The target is a DUF211 domain-containing protein from the TACK group.

Target sequence: MSETRESVLITRLVLDVLKPHQPDIVEFSKRLAGVKGVRRVDSSVLEMDAETETVKLIIDGNDLDVEVIGETIKALGGAIHSVDATVVEKIERKR

Starting antibody Fv, with its heavy and light chains each numbered sequentially: VH: EVQLVESGGGLVQPGGSLRLSCAASGFTISKKSMSWVRQAPGKGPEWVANILSRGGETHYVDSVKGRFTISRDNAKNSLYLQMNSLRAEDTAVYYCARVSWFNSAFDYWGQGTLVTVSS VL: DIQMTQSPSSLSASVGDRVTVTCRASEFIGFNLNWYQQKPGKAPKVLIYAASKLQSGVPSRFSGSGSGTDFTLTISSLQPEDFATYYCQQFQGDTYTFGQGTKLEIK

Computed backbone of the complex, before any changes:
């Protein structure tokens, strides 16, 4: 019999992020979409202040790496305020 | 349980070298952003160097660029700081610290290892 | 590197007092600031992240405010265990900088 191994993968991450006005939301989203495992970035400005904007990010993908996503957001000048939602999926793989 | 244990500190003359080690347990070091942070006696902490989780990209405080190198050995689950051309102002307790992906705070610290640079 | 300047360098207060500590960044950092408490012989402990968000397990008497370059940590009613040194820490871009600290002492 084959030994079965279960994996738990993050496939969606919803974040509330405060970012500077630059880079703009288009460039900010493109940089996030370039992260390995990210398939789709849906971004919306929720609130605009004089020097910053609050953005809702919906990130879809396969086996999302929160460490790399967090590192990317930090490199772009963003600060994560909250993780608003996540989708986690269990898969089985033969070894 | 997350644990970080530093070693390799000691007394060295100006211009000398030391290699600090940090053994990690309770997590996979290659999957986390890791830093060295130092604290001189009676002073606040000073971030020294960081190595990112994937890709191994590194960053340094200006005062150590070209003298210090952060690295890791994923097989040994360990972090290193190679310190060359040491100066008196490098005297401090050196901490290995894990960086939180969420809030970019140093959420786990080792016990520290003392480096003294003195003639 | 971004410089972080704390005020005051030291502060004397009594149990029950309300105190504030300030931190100023040398350039715009938005909300990319954390506050730490450090007691002698211990590693710093996170109190506040993203300028104003309370870390889990931290008493609600601690609060943070501010954005851009000017930030404040407030303790609304001091307890005996709050006498410590407090640090701000920026995390803008690829670097980190701590303030020089504010030592809070019993009056």
């Amino acid at each position: 019999m084959s030994e079965t191994r279960e994996s738990v993968l993050i496939t969606r991450l919803v974040l509330d992020v405060l970012k500077p006005h630059q880079p703009d939301i288009v460039e900010f989203s493109k940089r996030l979409a370039g992260v390995k495992g990210v398939r789709r970035v849906d971004s919306s400005v929720l609130e605009m202040d004089a020097e910053t904007e609050t953005v809702k990010l919906i990130i879809d993908g396969n086996d999302l790496d929160v460490e790399v996503i967090g590192e990317t957001i930090k490199a772009l000048g963003g600060a994560i305020h909250s993780v608003d939602a996540t989708v986690v999926e269990k898969i089985e793989r033969k070894r | 349980e997350v644990q970080l244990v530093e070693s390799g500190g000691g007394l060295v003359q100006p211009g000398g070298s030391l290699r600090l080690s940090c053994a990690a347990s309770g997590f996979t070091i290659s999957k986390k952003s890791m830093s060295w942070v130092r604290q001189a006696p009676g002073k606040g902490p000073e971030w020294v160097a960081n190595i990112l989780s994937r890709g191994g990209e590194t960053h340094y405080v200006d005062s150590v660029k070209g003298r210090f190198t952060i690295s890791r050995d994923n097989a040994k689950n360990s972090l290193y700081l190679q310190m060359n051309s040491l100066r008196a102002e490098d005297t401090a307790v050196y901490y290995c610290a894990r960086v939180s992906w969420f809030n970019s705070a140093f959420d786990y610290w080792g016990q520290g290892t003392l480096v003294t640079v003195s003639s | 590197d971004i410089q972080m300047t704390q005020s005051p360098s030291s502060l004397s207060a009594s149990v029950g007092d309300r105190v504030t500590v300030t931190c100023r960044a040398s350039e715009f950092i938005g909300f990319n600031l954390n506050w730490y408490q450090q007691k002698p012989g211990k590693a710093p402990k996170v109190l506040i992240y993203a300028a104003s968000k309370l870390q889990s397990g931290v008493p609600s008497r601690f609060s943070g405010s501010g954005s851009g370059t000017d930030f404040t940590l407030t303790i609304s009613s001091l307890q005996p265990e709050d006498f410590a040194t407090y640090y701000c820490q920026q995390f803008q871009g690829d670097t980190y900088t701590f303030g020089q600290g504010t030592k809070l002492e019993i009056k």

All structures and outcomes here were predicted by computer, and none was checked in an experiment.

Light K53→R, in CDR-L2, outperformed the starting design in silico. The lysine had rested against target H81. Arginine kept that contact and added a hydrogen bond to the H81 backbone. Both side chains are positive, so the gain probably came from the longer reach and extra hydrogen-bond donors of the guanidinium group. This candidate became the running best.

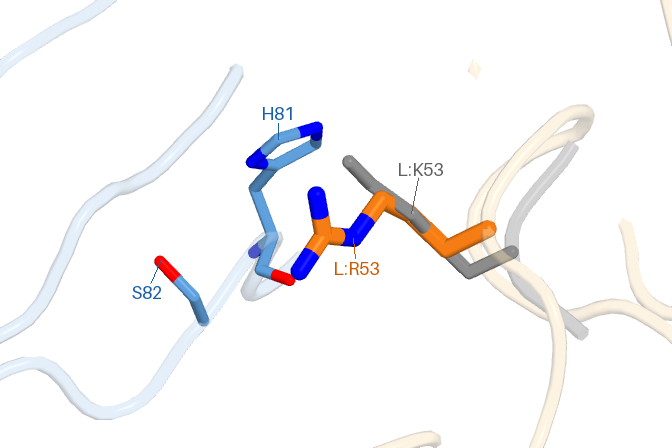
Light K53→R beside target H81 and S82, with the old side chain in gray, the new one in orange and target residues in blue. Here and below, any dashes link polar atoms that lie close in one sampled model; a bond that most other predictions lack is treated as absent in the text.

Heavy S104→G, in CDR-H3, was predicted to be very harmful. Serine had packed against target K74, which glycine hardly reached. Light G93 also lost a backbone hydrogen bond to K74, light F91 left target A79, and heavy R54 lost a hydrogen bond to target T72. The small serine side chain may have helped position the lysine, and glycine may also have loosened the loop. Serine stayed.

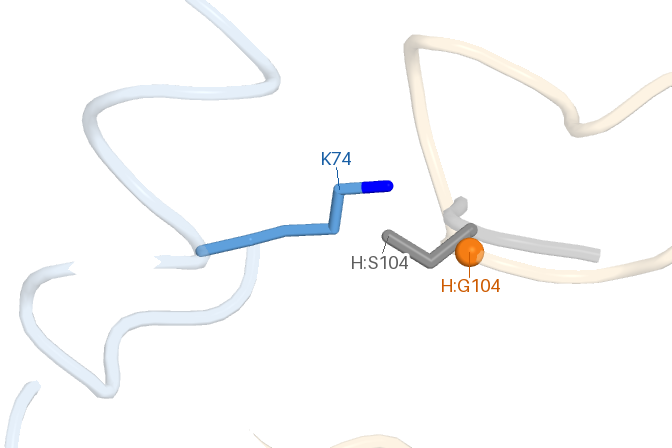
Heavy S104→G with target K74.

In CDR-L1, light F28→S was predicted to be harmless, leaving the candidate about level with the running best. The phenyl ring had lain against target E51, whereas serine only grazed it. Elsewhere, light Y49 gained a hydrogen bond to the backbone of target H81. Either the ring contributed little or the new bond offset its loss. With no clear gain, the replacement was not carried forward.

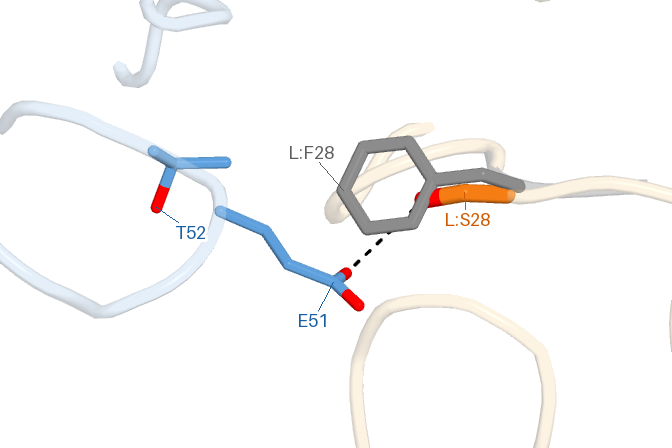
Light F28→S with target E51 and T52.

The candidate with light Y96→L, in CDR-L3, underperformed the running best in silico by a wide margin. Tyrosine had packed against target K74, but the shorter leucine made only marginal contact, and the bond between heavy R54 and target T72 disappeared. An aromatic ring offers a flat surface for a lysine's long hydrocarbon stem, support that leucine apparently could not supply. Tyrosine was retained.

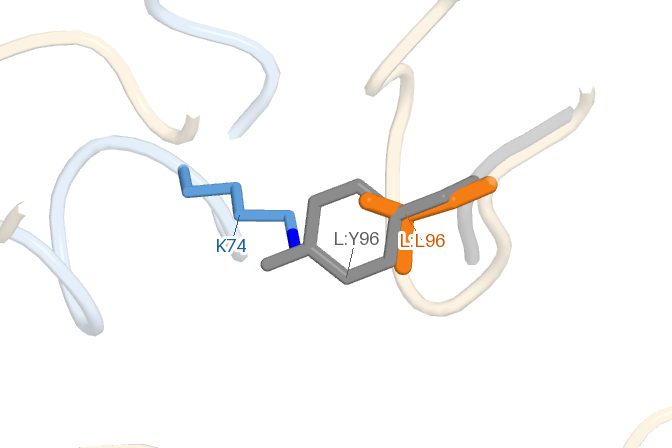
Light Y96→L with target K74.

Light F31→W, in CDR-L1, was predicted to be harmful. Tryptophan lay against target L18 and T52 just as phenylalanine had, so its larger ring found no new partner, while heavy R54 lost its hydrogen bond to target T72. The added bulk may have shifted how the antibody sat on the target. The running best was unchanged.

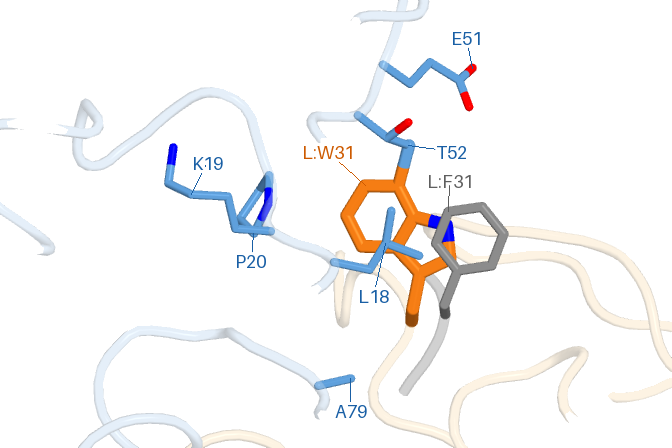
Light F31→W among target L18, K19, P20, E51, T52 and A79.

At the same position, light F31→Y was predicted to be helpful. Tyrosine also packed against target L18 and T52, so the contacts alone did not explain the gain. One possibility is that a single six-membered ring fitted this site better than tryptophan's fused rings, while the hydroxyl suited its partly polar surroundings. Light Y31 joined light R53 in the running best.

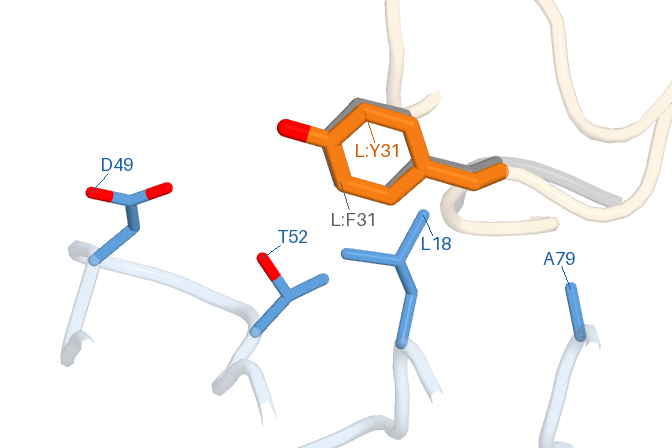
Light F31→Y with target L18, D49, T52 and A79.

Next door in CDR-L1, light N32→W underperformed severely in silico. Asparagine had made a hydrogen bond to the backbone of target G77. Tryptophan bonded to the G78 backbone instead and spread across target L18, K19, P20, T52, G77, G78 and A79, while light Y31 lost its contact with T52. Touching more of the target did not mean fitting it better: the indole probably crowded its neighbour and a target loop suited to a compact polar partner. The replacement was dropped.

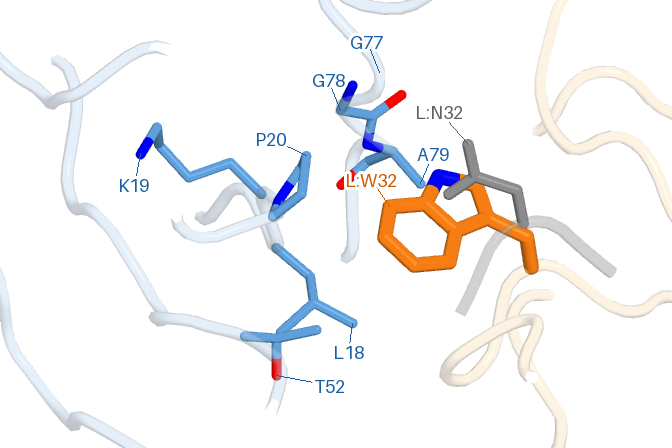
Light N32→W among target L18, K19, P20, T52, G77, G78 and A79.

Light Y96→A, in CDR-L3, was predicted to be strongly harmful. Where tyrosine had supported target K74, alanine had no consistent contact with the target. Heavy R54 gave up its contacts with target E71 and T72 and formed a salt bridge with target D65. Light F28 reached target P20, and light N32 bonded to the backbone of target G78. These gains apparently could not make up for the missing ring, and the candidate was set aside.

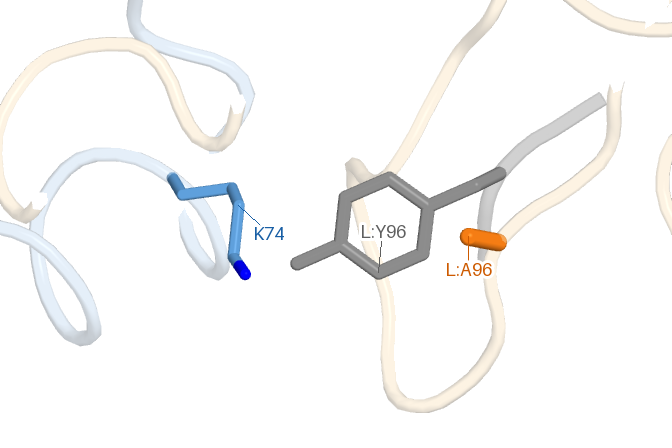
Light Y96→A with target K74.

With light Y96→W, the design greatly underperformed the running best in silico. Tryptophan still packed against target K74, yet heavy R54 again lost its contacts with target E71 and T72. Taken with leucine and alanine, this suggested that neither aromatic character nor contact with the lysine was enough. The position seemed to need tyrosine's particular size and shape, and perhaps its hydroxyl. Tyrosine remained in place.

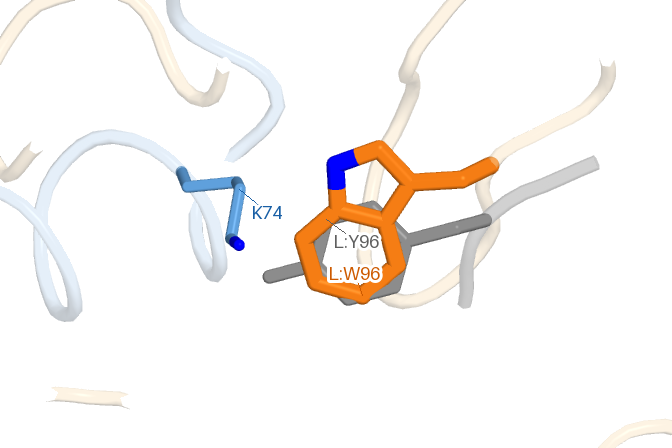
Light Y96→W with target K74.

Light Y49→R, in the framework just before CDR-L2, was predicted to be highly harmful. Tyrosine had only brushed target I80 and H81. With arginine, the complex could not be modelled reliably, so there were no trustworthy new contacts to interpret. The tyrosine may have mattered more as a support for nearby loops than as a direct contact, and it was kept.

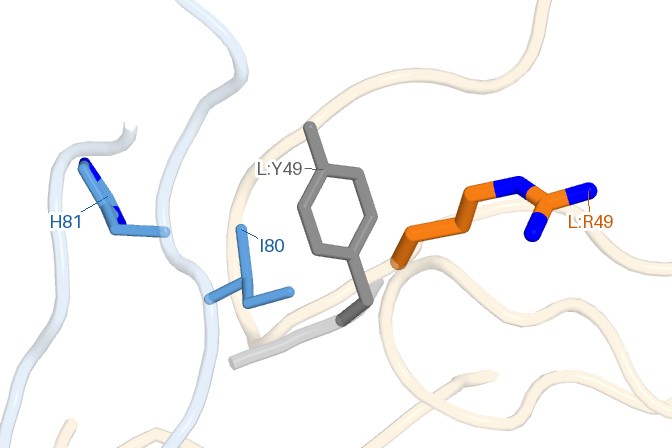
Light Y49→R with target I80 and H81.

A candidate carrying light G30→R, in CDR-L1, underperformed in silico. Glycine had scarcely met target T52, whereas arginine packed against both T52 and P20. Target H81 also gained a contact with heavy F102 and a backbone hydrogen bond with light Y49. These additions did not account for the decline. The loop may have relied on glycine's backbone freedom, or paid a cost for ordering a long side chain. Glycine stayed.

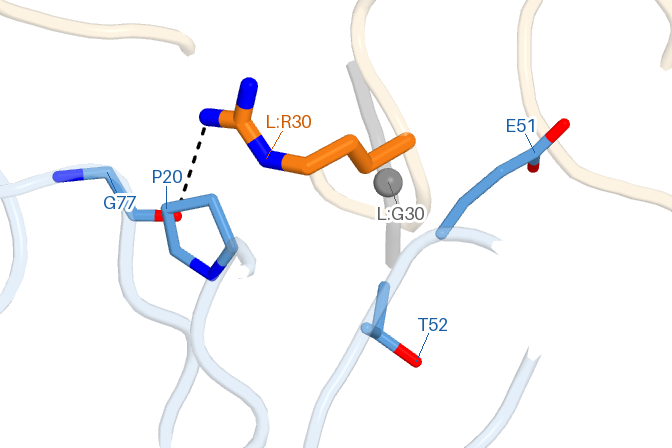
Light G30→R with target P20, E51, T52 and G77.

Light Q92→Y, in CDR-L3, outperformed the running best in silico. Glutamine had made only glancing contact with target K74 and G77, while tyrosine settled against G77. Because glycine has no side chain, it leaves backbone exposed for a flat ring to cover. Light F28 also gained contact with target P20, and light N32 packed against target A79 and bonded to the backbone of target G78, suggesting that CDR-L1 was better seated too. The replacement was carried forward with light R53 and Y31.

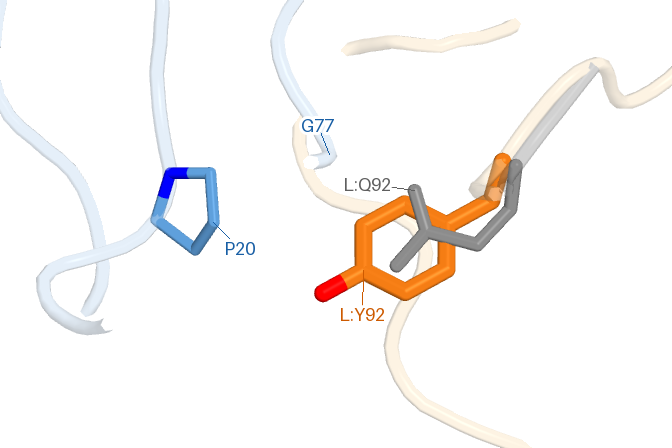
Light Q92→Y with target P20 and G77.

At the adjacent CDR-L3 position, light G93→D was predicted to be harmful. Glycine's backbone had hydrogen-bonded to both the backbone and the side chain of target K74, and aspartate kept only the bond to the side chain. Heavy S104 lost contact with K74, heavy R54 its bond to target T72, and light F28 its contact with target T52. An acid near a lysine might look attractive, but no salt bridge formed, and the backbone pairing seemed to have been disturbed. The replacement was not kept.

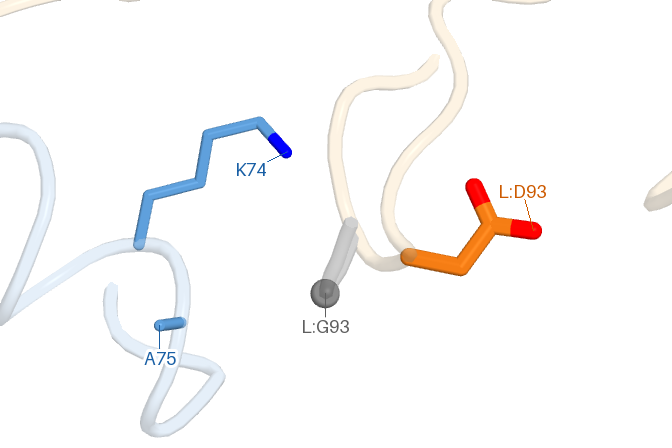
Light G93→D with target K74 and A75.

Light G93→I was predicted to be harmless, performing about as well as the running best. Isoleucine preserved the backbone hydrogen bonds that glycine had made to target K74 and added no new contact. Set beside aspartate, it suggested that this position could take a sizeable side chain as long as the backbone pairing survived. The running best kept its glycine.

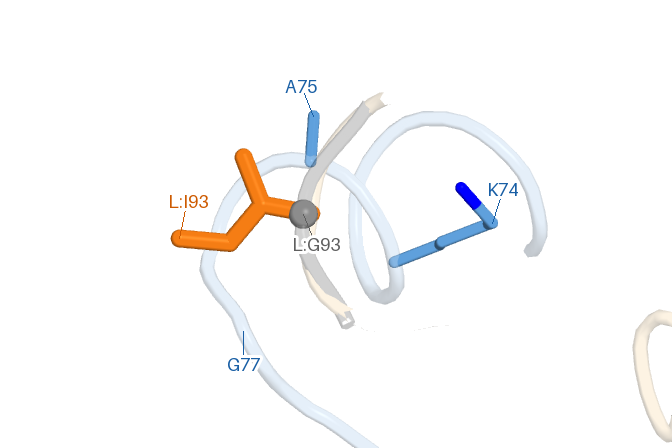
Light G93→I with target K74, A75 and G77.

In CDR-H3, heavy S104→D underperformed in silico. Aspartate packed against target K74 as serine had, without forming a salt bridge, so the contacts offered no clear explanation. Partly burying a carboxylate without a well-placed partner may have been costly. Since glycine had also fared poorly, a small, neutral side chain seemed the best fit, and serine was retained.

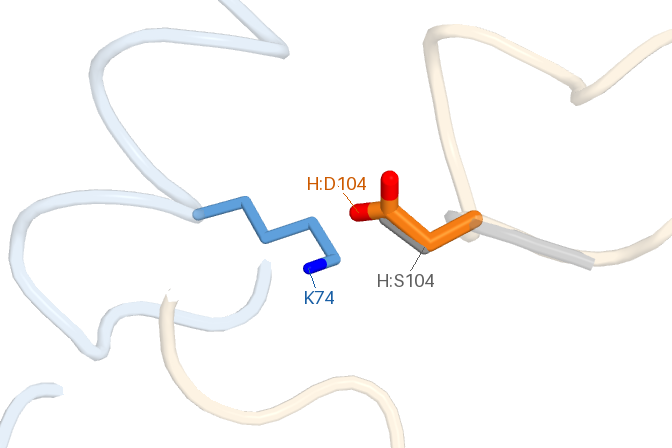
Heavy S104→D with target K74.

Heavy V99→W, near the base of CDR-H3, was predicted to be very harmful. Like valine, tryptophan only skimmed target E67. Heavy W101 gained a hydrogen bond to E67, but heavy F102 came away from target I80 and S82, and heavy S104 from target K74. The large ring probably pushed the loop out of its close fit. The candidate was not adopted.

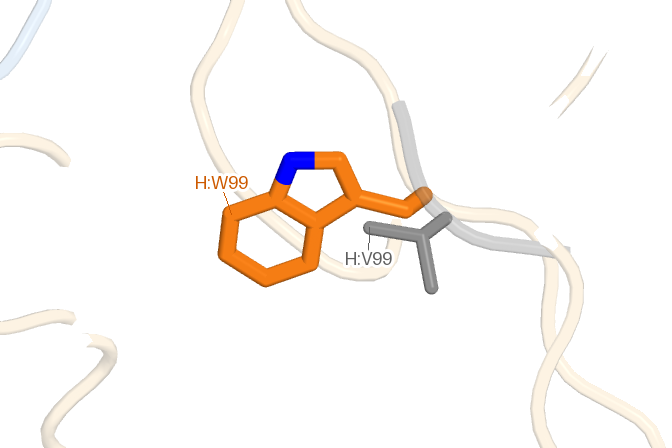
Heavy V99→W, with no target residue near enough to be drawn.

The best design overall was light F31→Y + light K53→R + light Q92→Y. It outperformed the starting design in silico by a large margin, and its interface was predicted with confidence.

Final sequence: VH: EVQLVESGGGLVQPGGSLRLSCAASGFTISKKSMSWVRQAPGKGPEWVANILSRGGETHYVDSVKGRFTISRDNAKNSLYLQMNSLRAEDTAVYYCARVSWFNSAFDYWGQGTLVTVSS VL: DIQMTQSPSSLSASVGDRVTVTCRASEFIGYNLNWYQQKPGKAPKVLIYAASRLQSGVPSRFSGSGSGTDFTLTISSLQPEDFATYYCQQFYGDTYTFGQGTKLEIK

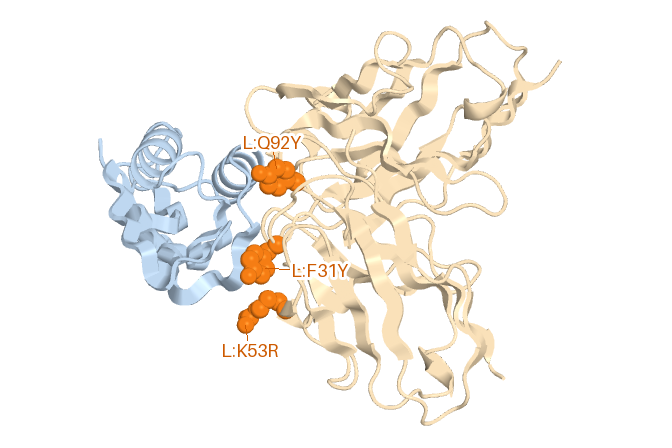
The final complex, with the target in pale blue, the antibody in pale orange and the side chains of light Y31, R53 and Y92 as orange spheres.

The predictions favored a binder that closely surrounded target K74. Light Y96, light F91 and heavy S104 packed against this lysine, while the backbones of light G93 and T95 hydrogen-bonded to it. Tyrosine was strongly preferred at light 96 and serine was preferred at heavy 104, whereas light 93 seemed to need mainly an intact backbone pairing. The aromatic heavy W101 and F102 covered a largely hydrophobic patch that included target L13, V66, I80 and V83. Along the target helix, heavy K32 formed a salt bridge with E67, heavy L52 and S53 met E71, and heavy R54 reached V68, E71 and T72. These heavy-chain contacts on the patch and helix were never varied directly, so their roles were inferred from the modelled structures.

The predicted gains came from the light chain: arginine at 53 to reach the backbone of target H81, tyrosine at 31 against target L18 and T52, and tyrosine at 92 over target G77. Compact, polar asparagine at light 32 suited the backbone of target G77 and G78, while light 28 tolerated serine. The predictions disfavored tryptophan at light 31, 32 and 96 and at heavy 99, aspartate beside target K74, arginine at light 30 or 49, and trimming light Y96 or heavy S104. Overall, they favored side chains that fitted without displacing existing contacts over those that merely added bulk or charge.